# A nanobody against a Salicaceae S-protein homolog

The target, an S-protein homolog from Salicaceae (possibly one domain of the protein): MNAMHHFLLVLAAFYVISSQSSFAAADEDFLWVWYHIYITNDLPGDPSKTLMVHCKDKTKDLGIKYLSQKQVFRFKASIDFFRRRLFFCNMQWNGKQTYIDAFYAKRDENRCRKHCMWSVREDGFYFSRGDSRWIREYQW

The starting binder, a nanobody of 116 residues: EVQLQASGGGLVQAGGSLRLSCAASRSISDVLVSGWYRQAPGKQRELVASILDSGSTTYPDSVKGRFAISRDNAENTVYLQMNSLKPEDTAVYYCNTFARGNRQFWGQGTQVTVSS

Backbone model:
């Protein structure tokens, strides 16, 4: 169920609740559509070379994370009605640096099934919606 | 089209200092990260300093504590202060800026040579 359907259901629930005069607060999980973003270090194993991941949006800075081989950084993002949420991540490994849009609500609302997965590999950054298919979308 | 101009390289004795400048020909909107890279003969180019739009900086262990990246937004310029220089710092130094919308800009290199 995407964010638009959630908003419509929430509006309908408020309408029904007000007409019944008895009121229980809507479940806050029902008000928000949450997406989970996973960034996995799938780079070749060299203990001296960790993956640095630094993700932020306009108002939140998630801090610098250092991932050893096969470690996963997870965070969650909500989608608002206007679908403007964007988390972008600086990536550094082995003297290289680049930037990816790790989550973009307009792009990802209908392509992720609430789980947006990134595999960081030596030749680039691979995306999956959890169906075992990986597509390279960024390069180093 | 925006051009980055790197300058400030030269010959310096070990233990000395240099300051590199990377000036943009005009303001770049929505800058995400700027960095300095170096490439010695026969080696791959490597990141030596990075500064985010927030002002946060990162450095590899090989230069940490000796190099400092900074930015002057009014001058559209990114700097690299290099202190306690060693012969192994000898390389061509390049600056780079990433901006939103997958825009990337590179400067031409400036040679730094550290004599023993």
């Amino acid at each position: 169920m995407n964010a638009m359907h959630h908003f419509l259901l929430v509006l309908a629930a408020f309408y029904v609740i007000s007409s019944q005069s008895s009121f229980a607060a809507a479940d806050e999980d029902f008000l928000w559509v949450w997406y989970h973003i996973y960034i996995t270090n799938d780079l070749p194993g060299d203990p001296s070379k960790t993956l640095m991941v630094h993700c932020k949006d306009k108002t939140k800075d998630l801090g610098i994370k250092y991932l050893s081989q096969k470690q996963v950084f997870r965070f969650k993002a909500s989608i608002d009605f206007f679908r403007r949420r964007l988390f972008f991540c600086n990536m550094q490994w082995n003297g290289k640096q680049t930037y990816i849009d790790a989550f973009y609500a307009k792009r990802d609302e209908n392509r992720c099934r609430k789980h947006c997965m990134w595999s960081v590999r030596e030749d680039g950054f691979y995306f999956s919606r959890g169906d075992s298919r990986w597509i390279r979308e960024y390069q180093w | 089209e925006v051009q980055l101009q790197a300058s400030g390289g030269g010959l310096v004795q070990a233990g000395g200092s240099l300051r590199l400048s990377c000036a943009a020909s005009r303001s770049i909107s929505d800058v995400l990260v700027s960095g300095w890279y170096r490439q010695a003969p026969g080696k791959q180019r490597e990141l030596v300093a990075s500064i985010l739009d927030s002002g946060s900086t990162t450095y590899p262990d090989s230069v940490k504590g000796r190099f400092a990246i900074s930015r002057d937004n009014a001058e559209n310029t990114v700097y690299l202060q290099m202190n306690s220089l060693k012969p192994e710092d000898t390389a061509v130094y390049y600056c780079n800026t990433f901006a939103r919308g997958n825009r990337q800009f590179w400067g031409q290199g400036t040679q730094v040579t550290v004599s023993s």

Residues are numbered sequentially along each chain, without an antibody numbering scheme. All structures and effects on binding are computed judgments of a modelled interface, with no measurement behind them.

The site lies mostly on the target's strands. In the starting model, the binder's CDR1 residue L32 rests against target F88 and Y99, and its neighbour V33 against target Q97 and Y99. In CDR2, S50 hydrogen-bonds to target Q92 and Q97, T58 bonds to target Q92, L52 meets target H54, and D53 forms a salt bridge with target K56. F98 of CDR3 lies against target T98. The framework also takes part: Y37 hydrogen-bonds to target Q97, while L47 covers target Q92, G95 and Q97 and pairs its backbone with that of G95.

Each candidate is made from the parent sequence, meaning the best design so far, and is compared with it.

## CDR1 and CDR2 around target N90

If V33L is made in CDR1, binding is predicted to be better. Leucine keeps valine's contact with target Q97 and exchanges target Y99 for N90. The extra carbon may let it lie more closely against these amide side chains, which offer packing surface as well as hydrogen bonds. This candidate becomes the parent sequence.

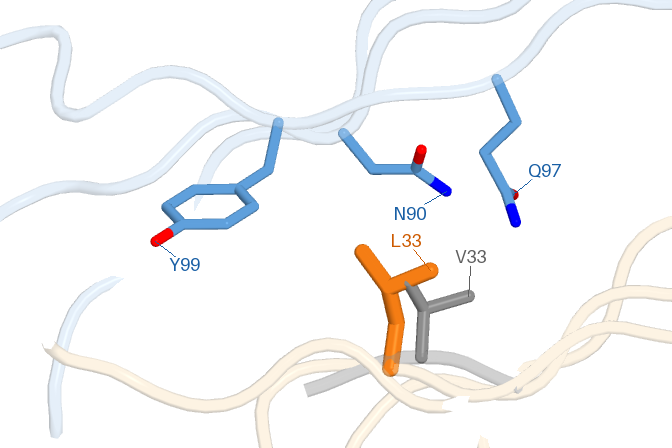
V33L beside target N90, Q97 and Y99, with the old side chain in gray, the new one in orange and target residues in blue. Here and below, any dashes link polar atoms that lie close in one sampled model; the text counts only contacts that most of the models share.

For this binder, L33I+L52E is expected to help binding. Isoleucine at 33 retains the contacts with target N90 and Q97. In CDR2, L52 only leans on target H54 and N90, whereas glutamate hydrogen-bonds to both, still lies against H54 and forms a salt bridge with target K56. Elsewhere, binder S54 gains a hydrogen bond to target K56 and binder F98 reaches target Q97, while binder Y37 loses its bond to Q97. A carboxylate plausibly suits this cluster of donors and positive charge, although this comparison cannot divide the credit. Both mutations are carried forward.

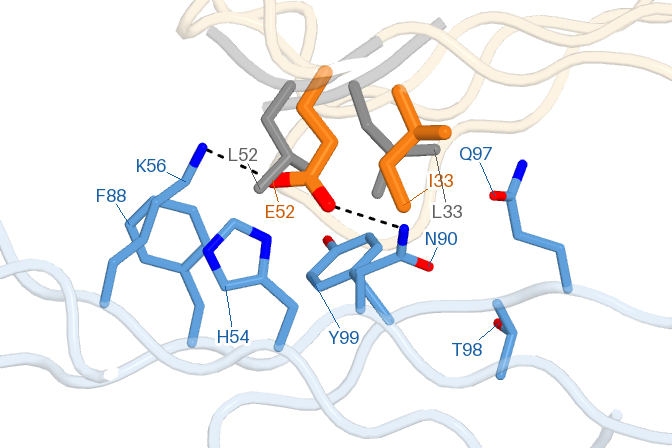
L33I+L52E with target H54, K56, N90, Q97 and their neighbours.

Introducing L32F in CDR1 gives tighter predicted binding. Leucine touches target F88 and Y99; phenylalanine keeps these and extends to target K56, C89 and N90. The bond from binder Y37 to target Q97 also returns. The broad ring appears to span the aromatic patch and the polar cluster beside it, and F32 joins the parent sequence.

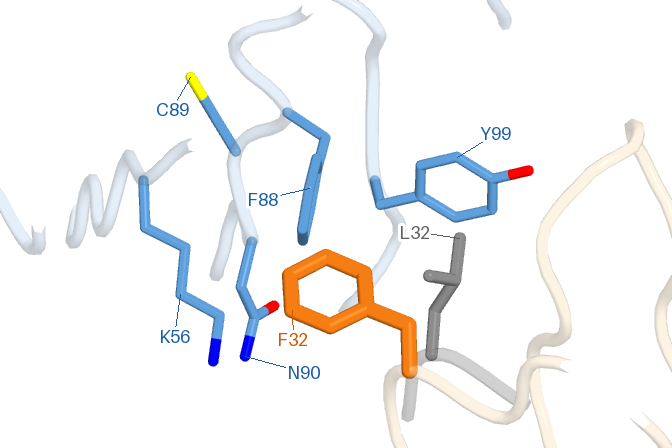
L32F among target K56, F88, C89, N90 and Y99.

The mutant F32E+A99D is predicted to be strongly affinity-reducing. The nanobody adopts a different pose, in which E32 leaves the ring's former partners and forms salt bridges with target R74 and K76. In CDR3, A99 has a backbone hydrogen bond to target Y99, whereas D99 only grazes target R74. Either new charge could be unwelcome near the aromatic patch. Fresh salt bridges need not mean a better interface, and the parent sequence stays.

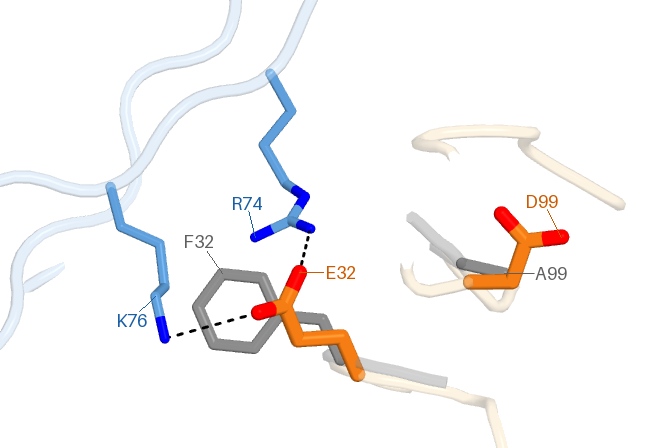
F32E+A99D with target R74 and K76, the old binder laid onto the new pose.

## CDR2 and target H54 and K56

The variant D53F+S56R leads to a large predicted loss of affinity. Binder position 53 gives up its salt bridge with target K56, and the phenylalanine finds no lasting partner. S56 only skims target H54 and I64, while arginine settles against I64. Binder I33 gains contact with target Q97 and binder S50 bonds to target Q92, but binder F32 withdraws from target K56, C89 and N90. Removing an acid and adding a base near a lysine probably spoils the charge match. Neither mutation is kept.

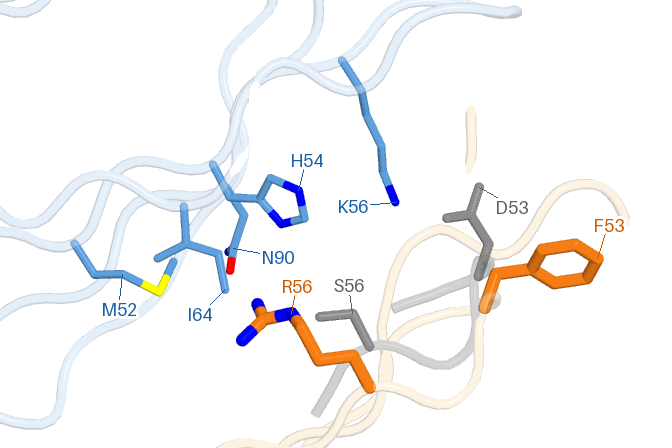
D53F+S56R with target M52, H54, K56, I64 and N90.

If E52N+S56N is made, binding is expected to be far poorer. The shorter, neutral N52 scarcely reaches target H54 and K56, so glutamate's hydrogen bonds and salt bridge disappear. N56 sits more firmly against target H54 than serine does, and binder I33, S50 and F32 gain and lose the same contacts as in the previous candidate. Polarity alone seems insufficient at 52, though N56 may share the blame. The pair is dropped.

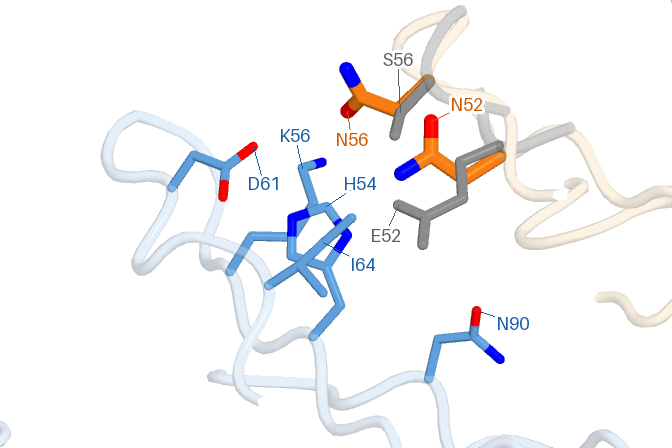
E52N+S56N with target H54, K56, D61, I64 and N90.

On its own, E52L is predicted to hinder binding severely. The binder can no longer be placed reliably, so the leucine has no contacts to interpret. It cannot supply glutamate's hydrogen bonds to target H54 and N90 or its charge pairing with target K56, which is the likely cause. Although the starting design carries L52, this single reversion shows that the present model depends on glutamate, which stays.

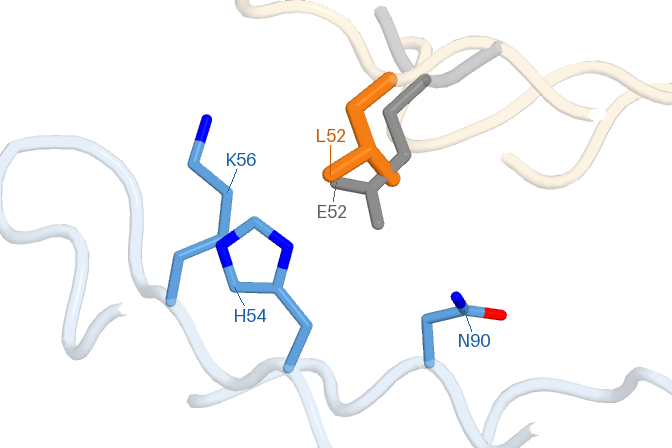
E52L beside target H54, K56 and N90.

## The loops along target F88, N90 and Y99

With F32H+F98L, the prediction is looser binding. H32 still meets target F88 and Y99 but lets go of K56, C89 and N90. In CDR3, L98 keeps target T98 and Y99 but loses Q97, as does the hydrogen bond from binder Y37. Both replacements are smaller than phenylalanine and probably cover the strands less fully. Neither is retained.

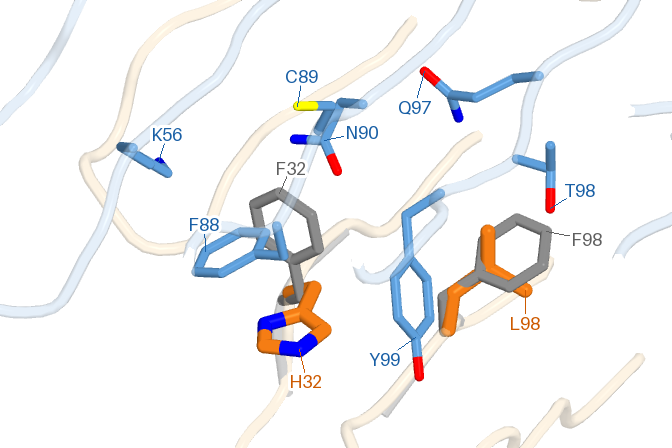
F32H+F98L with target K56, F88, C89, N90, Q97, T98 and Y99.

I33P+D53N is classed as affinity-reducing in the model. Proline contacts target Q97 where isoleucine contacts N90, and the neutral N53 loses the salt bridge to target K56 without a stable replacement. Binder V31 gains target F88, and binder N102 bonds to the backbone of target Y99 and touches target Y138, yet binder F32 again loses target K56, C89 and N90. Proline may reshape CDR1, the missing charge may loosen CDR2, or both. The parent sequence is unchanged.

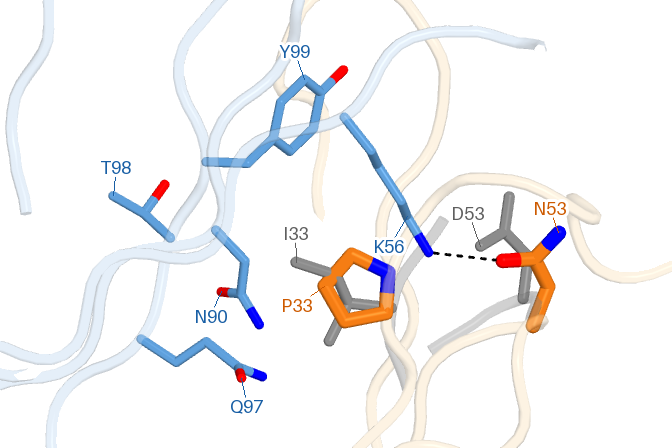
I33P+D53N with target K56, N90, Q97, T98 and Y99.

F32L+E52F brings a large predicted affinity loss. No dependable pose emerges. The pair removes both the ring that reaches from target Y99 to K56 and the carboxylate that bonds to target H54 and N90. An earlier parent with L32 and E52 has a defined interface, which suggests that phenylalanine, like leucine, is a poor substitute at 52. This candidate is set aside.

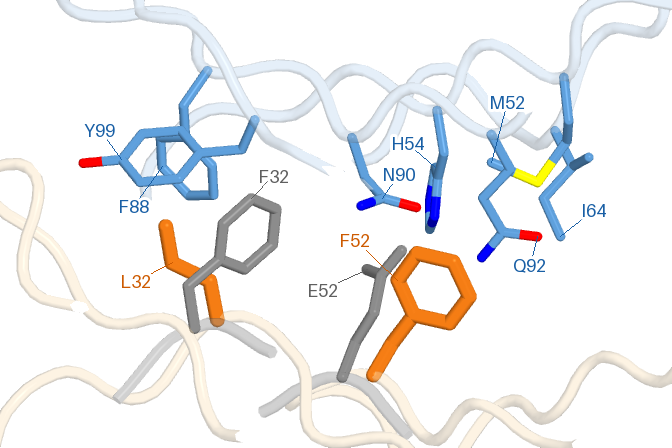
F32L+E52F with target H54, F88, N90, Y99 and nearby residues.

## CDR3, CDR2 and the strand bearing target Q97

If F98H is made in CDR3, modelled binding is poorer. Histidine stays against target T98 and Y99 but loses Q97, and binder Y37 loses its hydrogen bond to that glutamine. The candidate containing L98 shows the same pattern, so phenylalanine may help hold target Q97 where the framework can reach it. F98 remains.

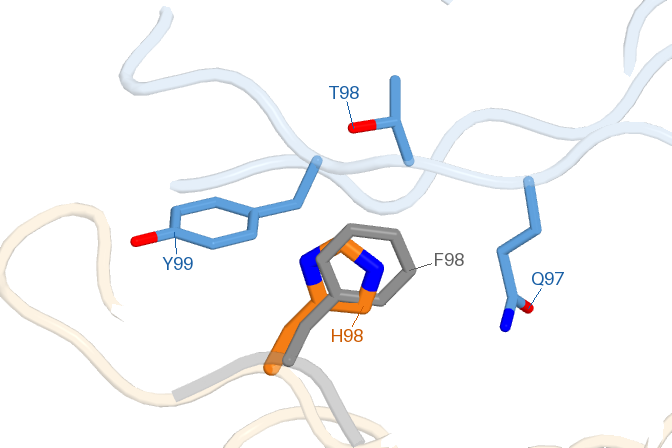
F98H beside target Q97, T98 and Y99.

For this binder, S50N in CDR2 is expected to hinder binding greatly. Serine hydrogen-bonds to target Q97, whereas asparagine merely rests against it. The larger amide may lack room to align a bond where a small hydroxyl fits, though this contact change hardly explains so large an effect. Serine is kept.

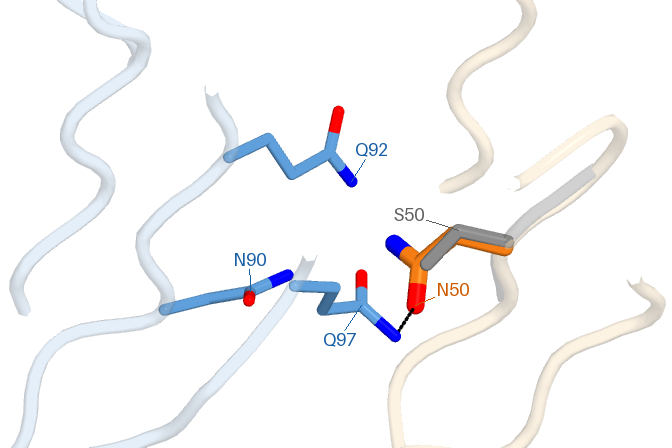
S50N with target N90, Q92 and Q97.

Introducing I33S+R100Y gives much looser predicted binding. In the parent sequence, I33 of CDR1 lies against target N90, and R100 of CDR3 only brushes target L86, F88 and Y99. The candidate's placement is too uncertain for contacts to explain the result. Lost bulk at 33 and the exchange of a flexible cation for a ring at 100 are both possible causes. Neither mutation goes forward.

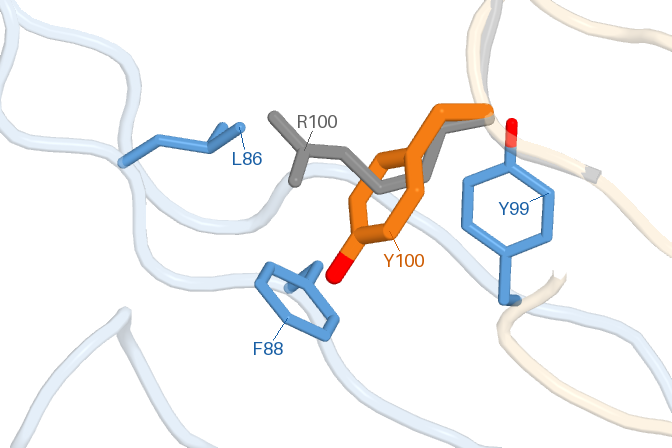
R100Y near target L86, F88 and Y99, with the variant laid onto the earlier design's pose.

The CDR3 mutant F98R is computed to be strongly affinity-reducing. The model settles on no trustworthy arrangement of the complex. Arginine presumably cannot reproduce the compact, nonpolar face that phenylalanine presents to target Q97, T98 and Y99, and its charge would be costly to bury. The parent sequence stands.

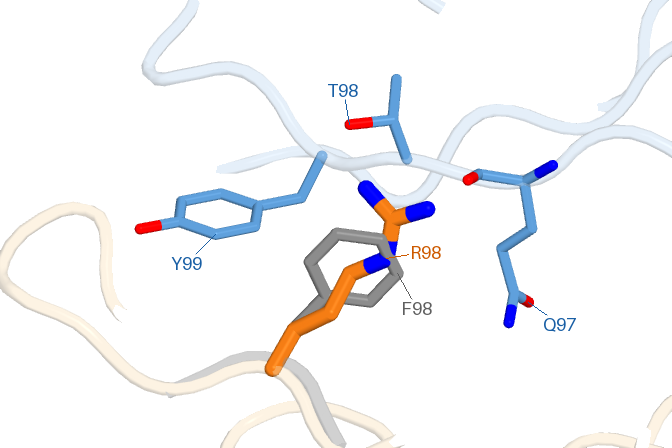
F98R near target Q97, T98 and Y99, with the variant laid onto the earlier design's pose.

F98W+G101S, both in CDR3, yields a large predicted loss of affinity. Again the pose is unresolved. Tryptophan may be too bulky for the place F98 occupies along target Q97 to Y99. Binder G101 makes only glancing contact with target Y99, but replacing it could restrict the loop's backbone. The effects cannot be separated, and the pair is discarded.

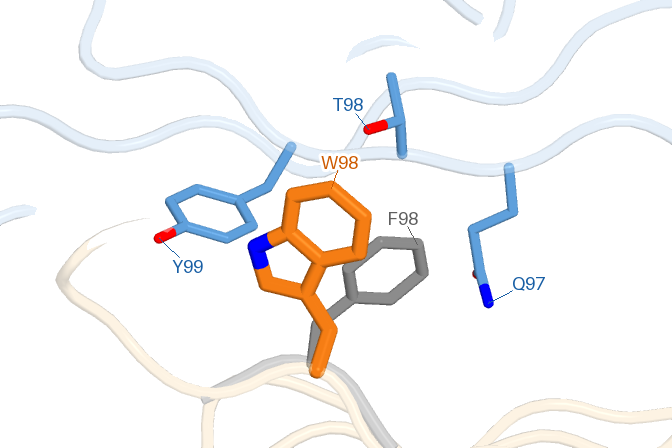
F98W near target Q97, T98 and Y99, with the variant laid onto the earlier design's pose.

## The interface as a whole

The best design overall is the starting nanobody with L32F+V33I+L52E. It is predicted to bind far better than the start, and its interface is modelled with confidence.

Its sequence: EVQLQASGGGLVQAGGSLRLSCAASRSISDVFISGWYRQAPGKQRELVASIEDSGSTTYPDSVKGRFAISRDNAENTVYLQMNSLKPEDTAVYYCNTFARGNRQFWGQGTQVTVSS

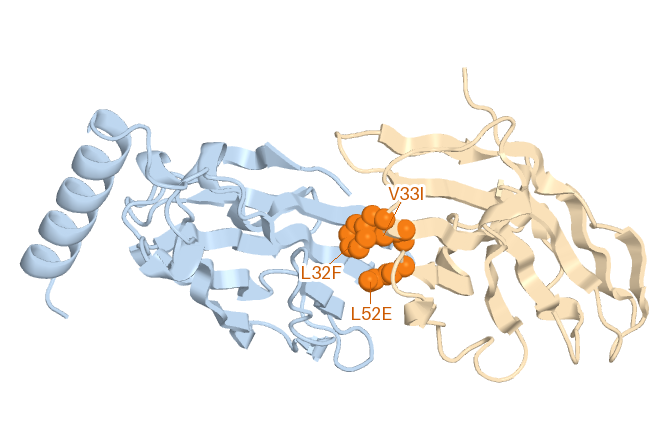
The final complex, with the target in pale blue, the binder in pale orange and the side chains that differ from the start as orange spheres.

The predictions favor a binder that offers this target acids at its polar cluster and phenyl rings along its strands. Glutamate at binder position 52 engages target H54, N90 and K56, and aspartate at 53 also pairs with that lysine. Phenylalanine at 32 links target F88 and Y99 to the cluster, while phenylalanine at 98 covers target Q97 to Y99. Binder position 33 appears to suit a larger aliphatic residue, isoleucine or leucine, against target N90, and position 50 a small hydroxyl directed at target Q97. Supporting these are binder Y37, L47 and T58 around target Q92, G95 and Q97, and backbone hydrogen bonds from binder A99 and N102 to target Y99.

The clearest things to avoid, each tested alone, are leucine at binder position 52, asparagine at 50, and histidine or arginine at 98. With less certainty, the paired mutations argue against removing the charge at 53, replacing the phenyl ring at 32, placing proline or serine at 33, or enlarging the ring at 98.